Researcher: The target is a histidine triad (HIT) family protein, and the site mixes greasy side chains with acidic and basic ones. How does a nanobody cover the former without burying the latter unpaired?

Target sequence: MRLTTHEPAGYECPFCSLQNGVFDDHNQASDVVAVTDRAYARVAPKWWPANAGGALVMPRRHVENLYEMKPADGHAVWDLTQQVARAMRLSYGCQGVSMRQHNEPAGDQDVWHLHVQVLPRYRDDRLYQQHLDARWAHVDERRPFADRLRSALPPPNSFV

Starting nanobody: QVQLVESGGALVQPGGSLRLSCAASGFKYIGAIMRWYRQAPGKEREWVAGIILLPPRTSYEDSVKGRFTISRDDARNTVYLQMNSLKPEDTAVYYCAADNGPNKDDDEDSYYWGQGTQVTVSS

The predicted pose of the binder on its target:
Amino acid sequence: MRLTTHEPAGYECPFCSLQNGVFDDHNQASDVVAVTDRAYARVAPKWWPANAGGALVMPRRHVENLYEMKPADGHAVWDLTQQVARAMRLSYGCQGVSMRQHNEPAGDQDVWHLHVQVLPRYRDDRLYQQHLDARWAHVDERRPFADRLRSALPPPNSFV
Amino acid sequence: QVQLVESGGALVQPGGSLRLSCAASGFKYIGAIMRWYRQAPGKEREWVAGIILLPPRTSYEDSVKGRFTISRDDARNTVYLQMNSLKPEDTAVYYCAADNGPNKDDDEDSYYWGQGTQVTVSS
Repeated sequence: MRLTTHEPAGYECPFCSLQNGVFDDHNQASDVVAVTDRAYARVAPKWWPANAGGALVMPRRHVENLYEMKPADGHAVWDLTQQVARAMRLSYGCQGVSMRQHNEPAGDQDVWHLHVQVLPRYRDDRLYQQHLDARWAHVDERRPFADRLRSALPPPNSFV
Repeated sequence: QVQLVESGGALVQPGGSLRLSCAASGFKYIGAIMRWYRQAPGKEREWVAGIILLPPRTSYEDSVKGRFTISRDDARNTVYLQMNSLKPEDTAVYYCAADNGPNKDDDEDSYYWGQGTQVTVSS
């Protein structure tokens, strides 16, 4: 049973468009760091002040929110989230990782394609006190973090 | 409707080379994972190689590493498998497969498959 939908009719999903090679300032080929059968990961275009290089993990299929997600997609997203979090710890020098997933406008969802935020954490970074201080990161800022994540992620045969 | 059509299979002597092609039509999904599989007589189908372009990655089954090269031409919507130093063990029907990525209308783990092309390595 479907609980709710906020996606407008004819929604042009940026995360589906990115997979189809439609690029813009916030969505570039260089942002993508991993793809598996059911999930993919990218460096996020929106960053909080002390937490540069956050990542997003998403089902490859268009799934609006957590309520619609089928078990197989959820398992794939969680597996890739773990890999990204480990790669982040290995390559960013961060002291921890937080994860967030937002559903519906009241839950702070702003793209109608399920995405798990994976955020590098540092002692006293005050992430949860800085919600309104997010900014768009330029592609040249994002690229070094994407390179680090790609280098630290599992070997190429992981998508067999 | 999605179609994958393999071509290039032939009879070749050991040590020879072949280039297989997989032409895709009915979808244009740059983020798709494209794969080659093969099935020898009396054996189960086995994965051979895979390619994605976002990010650019290739992967190979151990027995073909260094001999086979997968490549992809997005302008032609075609995937290739260059097979060098062929051995009698490489004799099989070769299949191209594509996942149906974010354009799936259902939740099945279905791939699109081609009809296969026969490769025979024999003296």

Modeller: We can compare each mutant with the best design so far. All structures and outcomes here are computed, not measured. Numbering is sequential along each chain, with no antibody scheme.

Researcher: Binder I51, in CDR2, only grazes target F159. What does I51M do?

Modeller: Predicted binding is reduced, so I51 stays. The mutant has no reliably modelled pose to explain why.

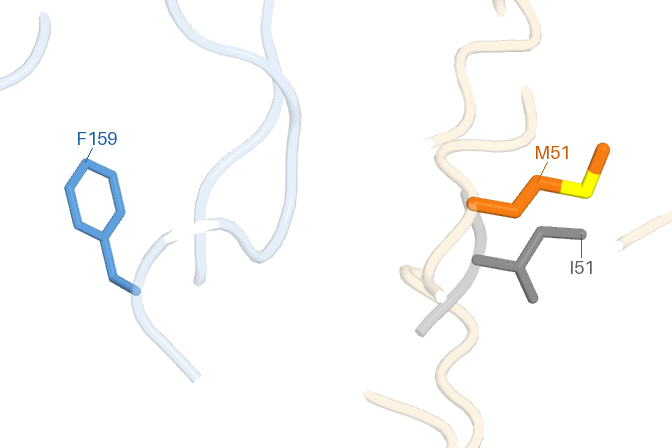
I51M near target F159, with the old side chain gray, the new one orange and target residues blue. Each close-up shows one of several predicted models, with close polar atoms joined by dashes; the text goes by what most predictions agree on, which may be fewer bonds.

Researcher: In CDR1, G31 hydrogen-bonds through its backbone to target Q19 and R60. And G31M?

Modeller: It is predicted to boost binding greatly and is carried forward. Methionine keeps the R60 bond and lies against target Q19 and Y40, probably filling space that glycine leaves empty.

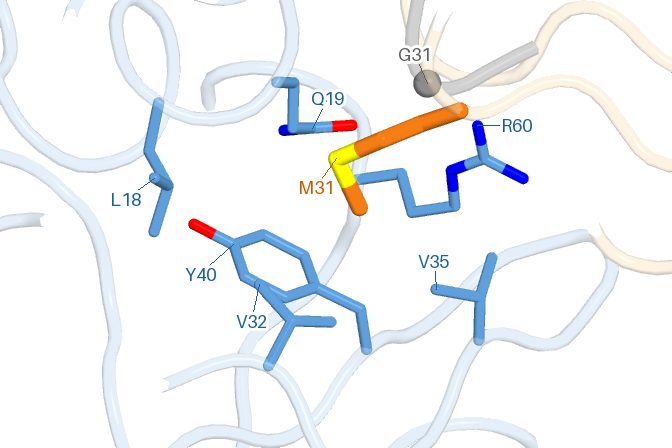
G31M among target L18, Q19, V32, V35, Y40 and R60.

Researcher: G101, in CDR3, brushes target R60. What about G101P?

Modeller: That is expected to hurt, so glycine stays. Proline presses against R60, and binder D109 gains a salt bridge to target R38, so the contacts don't explain the loss.

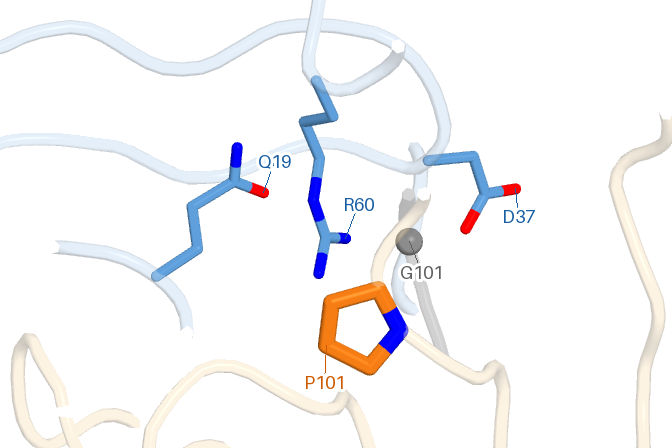
G101P beside target Q19, D37 and R60.

Researcher: I33, in CDR1, rests on target V35, T36 and F159. How does I33V fare?

Modeller: It is a far poorer predicted binder and is dropped. Valine reaches only F159, suggesting that isoleucine's extra carbon is needed to span this patch.

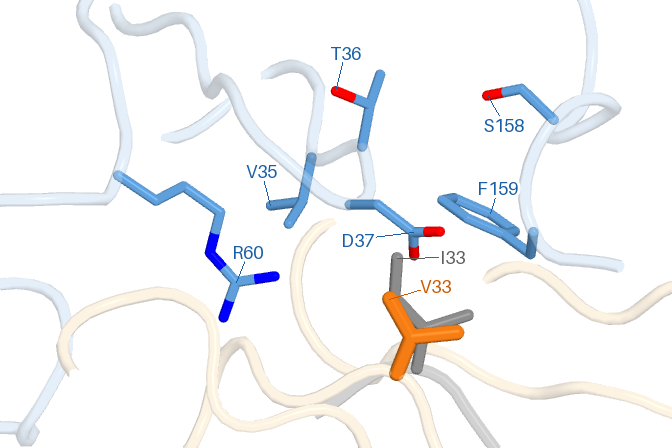
I33V with target V35, T36 and F159.

Researcher: Consider I30V+A32G+D99P+E108D. I30 contacts target N20 and G21, A32 has no steady partner, D99 sits near like-charged target D37, and E108 grazes target R38.

Modeller: The set is predicted to be deleterious and is discarded. P99 meets D37, but V30 only skims target Q19 and N20, while G32 and D108 make marginal contacts. Lost packing at 30 may contribute, though no replacement is isolated.

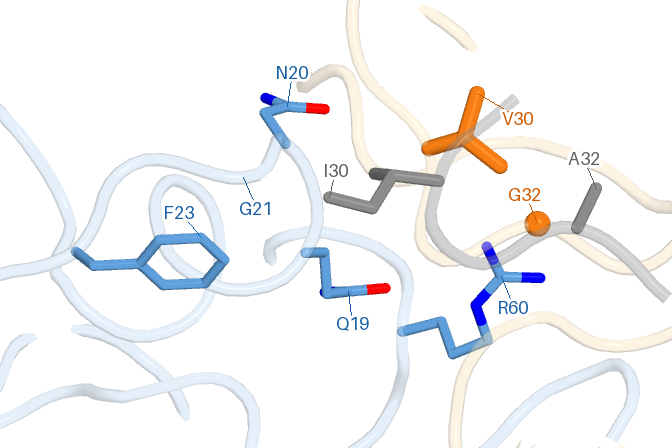
I30V+A32G near target Q19, N20, G21 and R60.

Researcher: P102, in CDR3, lies against target R60 and R61. What happens with P102Y?

Modeller: Predicted binding is sharply reduced, so proline remains. Tyrosine contacts target C16, Q19 and N20 instead, hydrogen-bonding to N20. Accommodating so large a ring may displace the loop.

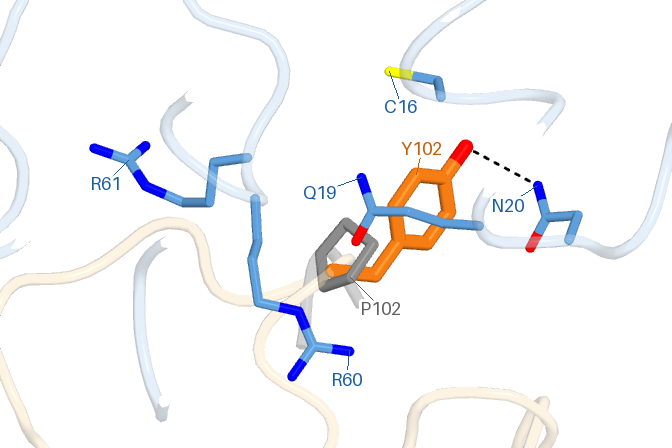
P102Y among target C16, Q19, N20, R60 and R61.

Researcher: And E108D alone, shortening the CDR3 glutamate that grazes target R38?

Modeller: Predicted binding is improved, making this the best design so far. D108 still hardly reaches R38, but binder K104 now contacts target D37 and R38, and binder D106 gains a backbone hydrogen bond with R38. The shorter acid may help its neighbours settle.

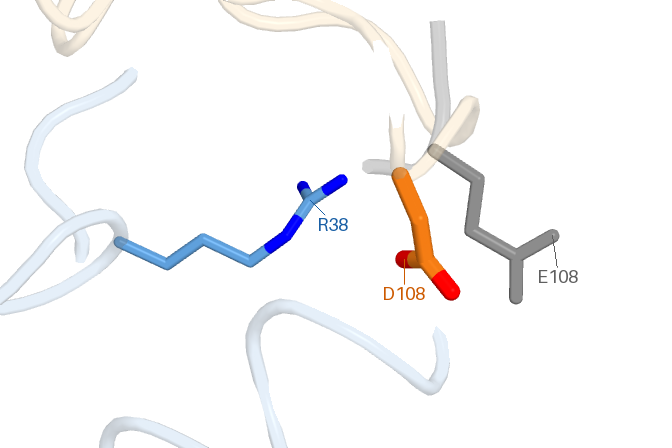
E108D beside target R38.

Researcher: Take Y29F+T58R+G101K+Y111H. Y111 hydrogen-bonds to target D37. The others make glancing contacts, Y29 and G101 around target R60, and T58 around target P156.

Modeller: Together they are predicted to diminish binding greatly, and none is kept. F29, R58 and H111 have no steady contacts, while K101 lies on R60, close to target R61. Charge repulsion and the lost D37 bond are both plausible causes.

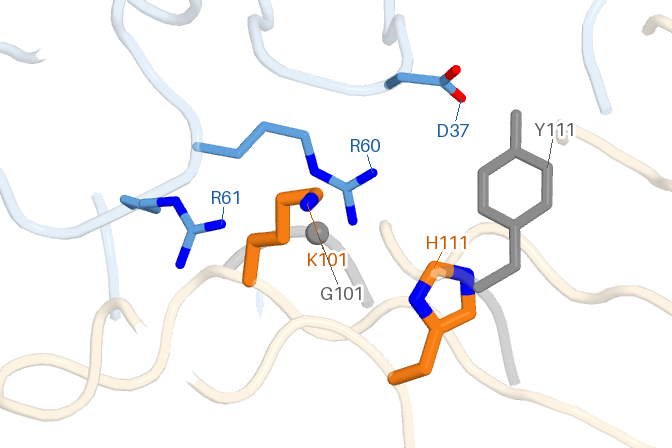
G101K+Y111H with target D37, R60 and R61.

Researcher: R57, in CDR2, hydrogen-bonds to the backbone of target P154 and leans on P156. What of R57T?

Modeller: It is predicted to be neutral, so arginine stays. Threonine nestles against target P156 and F159, perhaps offsetting the lost bond.

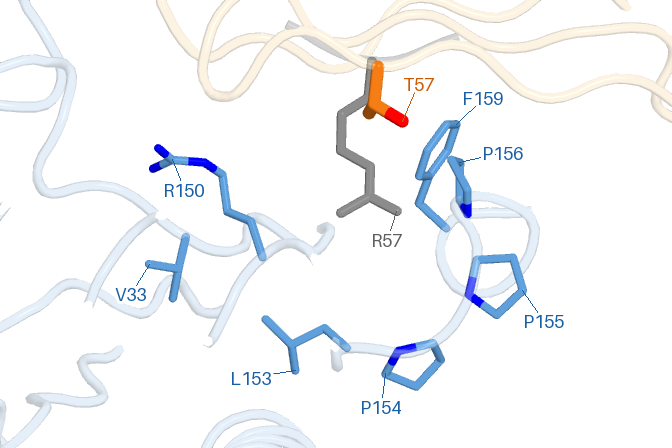
R57T near target P154, P156 and F159.

Researcher: K104, in CDR3, contacts target D37 and R38 and has a backbone hydrogen bond with R61. Does K104T matter?

Modeller: Predicted binding is unchanged, and lysine is retained. Threonine keeps only the backbone bond, so lysine's packing seems dispensable.

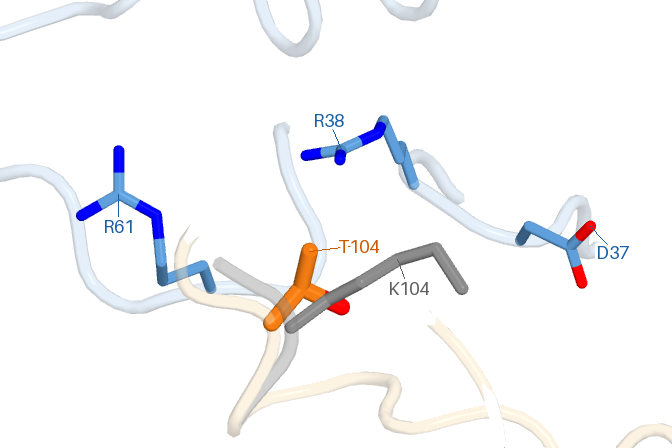
K104T beside target D37, R38 and R61.

Researcher: What about R35G+I52L+G101H+D107E? R35 forms a salt bridge with target D37 and, like I52, contacts target F159. G101 skims target D37, R60 and R61, and D107 skims target R38.

Modeller: This poorer predicted binder is set aside. L52 shifts to target V35 and H101 hydrogen-bonds to D37's backbone, but G35 and E107 have no steady partners. Losing R35 is a plausible but unisolated cause.

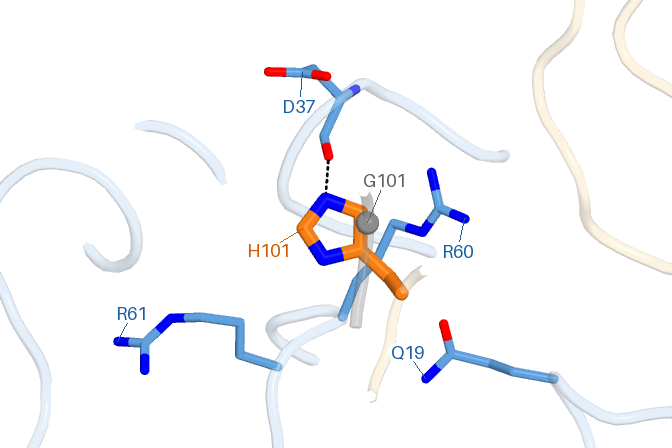
G101H among target Q19, D37, R60 and R61.

Researcher: I52, in CDR2, rests on target F159. How about I52Y?

Modeller: It is expected to hurt considerably, so isoleucine stays. Tyrosine trades F159 for target V35 and P156, hydrogen-bonding to V35's backbone. The ring may be too bulky to sit as isoleucine does.

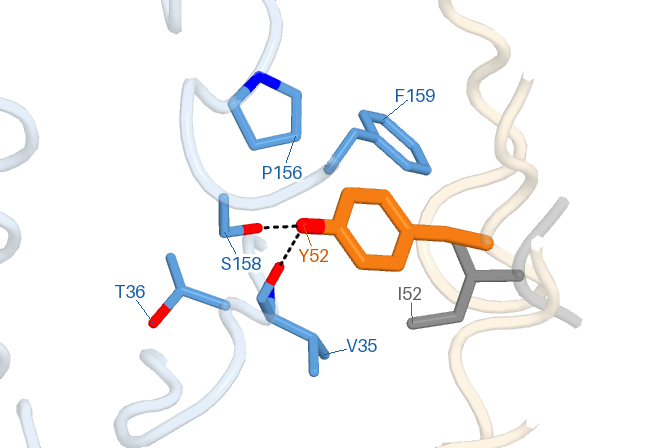
I52Y with target V35, P156 and F159.

Researcher: Now Y29S+P55L+K104R+D109K. Y29 brushes target Q19, N20 and R60, P55 contacts target V33 and R150, K104 lies on target D37 and R38, and D109 has no steady partner.

Modeller: The combination is predicted to be beneficial, and all four are carried forward. S29 hydrogen-bonds to Q19's backbone, L55 covers target V32 and V33, R104 pairs with target E7 and hydrogen-bonds to H62, and K109 grazes D37. Leucine plausibly suits the valines, but the credit can't be divided.

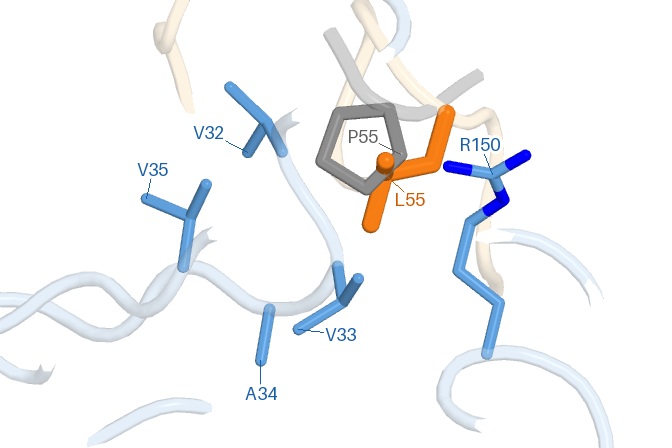
P55L beside target V32, V33 and R150.

Researcher: And I52D+G101P+P102A+K109D? I52 contacts target V35 and F159, P102 contacts target R60 and R61, and G101 and K109 brush target R60 and D37, respectively.

Modeller: Predicted binding is about the same, so the set isn't adopted. All four new residues make little or no contact. Binder W47 and L55 gain target V160 and A34, respectively, which may compensate.

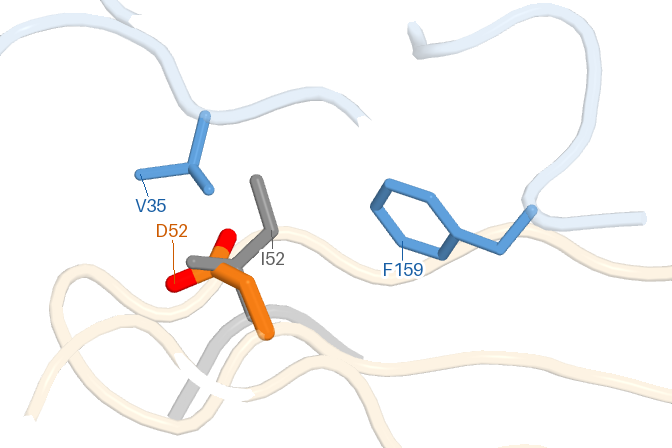
I52D near target V35 and F159.

Researcher: D107, in CDR3, just reaches target R61. What does D107S do?

Modeller: It is expected neither to help nor to hurt, and D107 stays. Serine has no steady contact, consistent with a peripheral position.

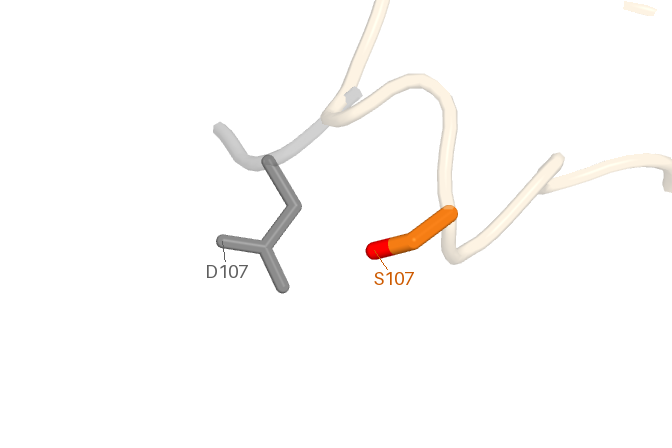
D107S, with the old binder laid onto the new pose and no target residue close enough to draw.

Researcher: D99, in CDR3, forms a salt bridge with target R60 but sits near target D37. What about D99P alone?

Modeller: Predicted binding is unchanged, so aspartate remains. Proline merely grazes D37, and binder S29 gains a hydrogen bond to R60. Losing both an attraction and a repulsion may balance out.

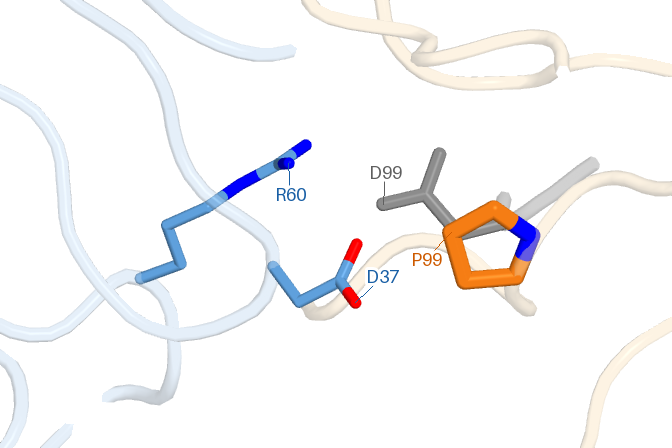
D99P with target D37 and R60.

Researcher: Consider L55F+R57E+T58S+D107Q. L55 covers target V32 and V33, and R57 hydrogen-bonds to the target backbone at R150 and L153. T58 skims target P155 and F159, and D107 skims target R61.

Modeller: The set is predicted to be neutral and isn't kept. F55 spreads onto target A34, V35, R150 and P156, and Q107 hydrogen-bonds with target R61 and H62. E57 loses arginine's backbone bonds, possibly cancelling those gains.

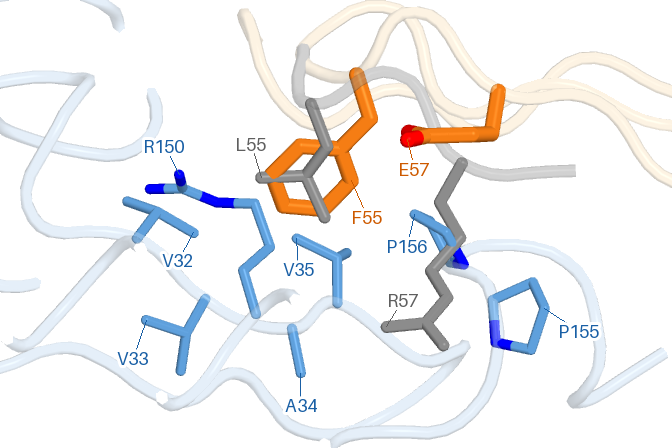
L55F+R57E among target V32, V33, A34, V35, R150 and P156.

Researcher: Binder R104 engages target E7 and H62. How does R104L fare?

Modeller: It is an equally good predicted binder, so arginine stays. Leucine lies on target D37 and R38, with a backbone hydrogen bond to R61. The E7 salt bridge appears optional.

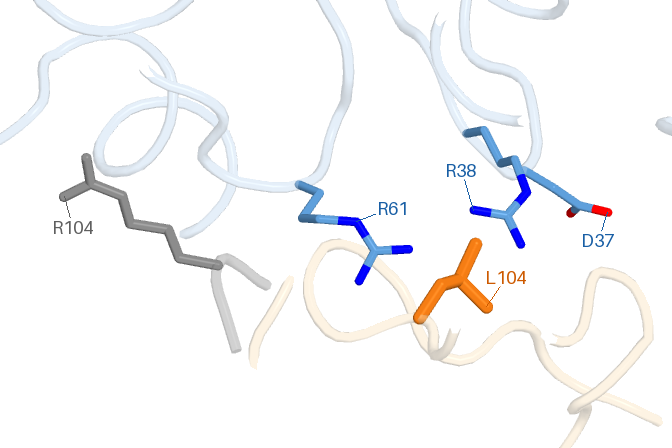
R104L near target D37, R38 and R61, with the old binder laid onto the new pose.

Researcher: Which design is best overall?

Modeller: The one carrying Y29S+G31M+P55L+K104R+E108D+D109K. It is a far better predicted binder than the start, with a confidently modelled interface.

Its sequence: QVQLVESGGALVQPGGSLRLSCAASGFKSIMAIMRWYRQAPGKEREWVAGIILLLPRTSYEDSVKGRFTISRDDARNTVYLQMNSLKPEDTAVYYCAADNGPNRDDDDKSYYWGQGTQVTVSS

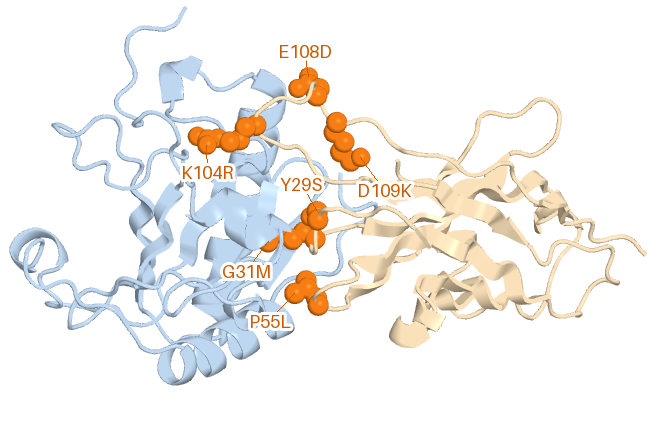
The whole final complex, target pale blue and binder pale orange, with side chains that differ from the start as orange spheres.

Researcher: What does this target want from a binder?

Modeller: The predictions favor well-fitted nonpolar side chains in CDR1: methionine at 31, reaching target L18, Q19, V32, V35 and Y40, and isoleucine at 33, spanning target V35, T36 and F159. Binder I52 and L55 extend that cover, though both can change within neutral combinations.

Around this core, they favor aspartate over glutamate at 108, which pairs with target R61 and K70 in the final model. Binder R35 and Y111 give target D37 polar partners and seem worth keeping, although the evidence comes only from combined replacements. Positions 57, 99, 104 and 107 are more tolerant.

The predictions argue against shortening I33, methionine at 51, and tyrosine at 52 or 102. Replacing G101 also calls for caution, since proline alone is predicted to hurt and no combination that changes it is expected to help.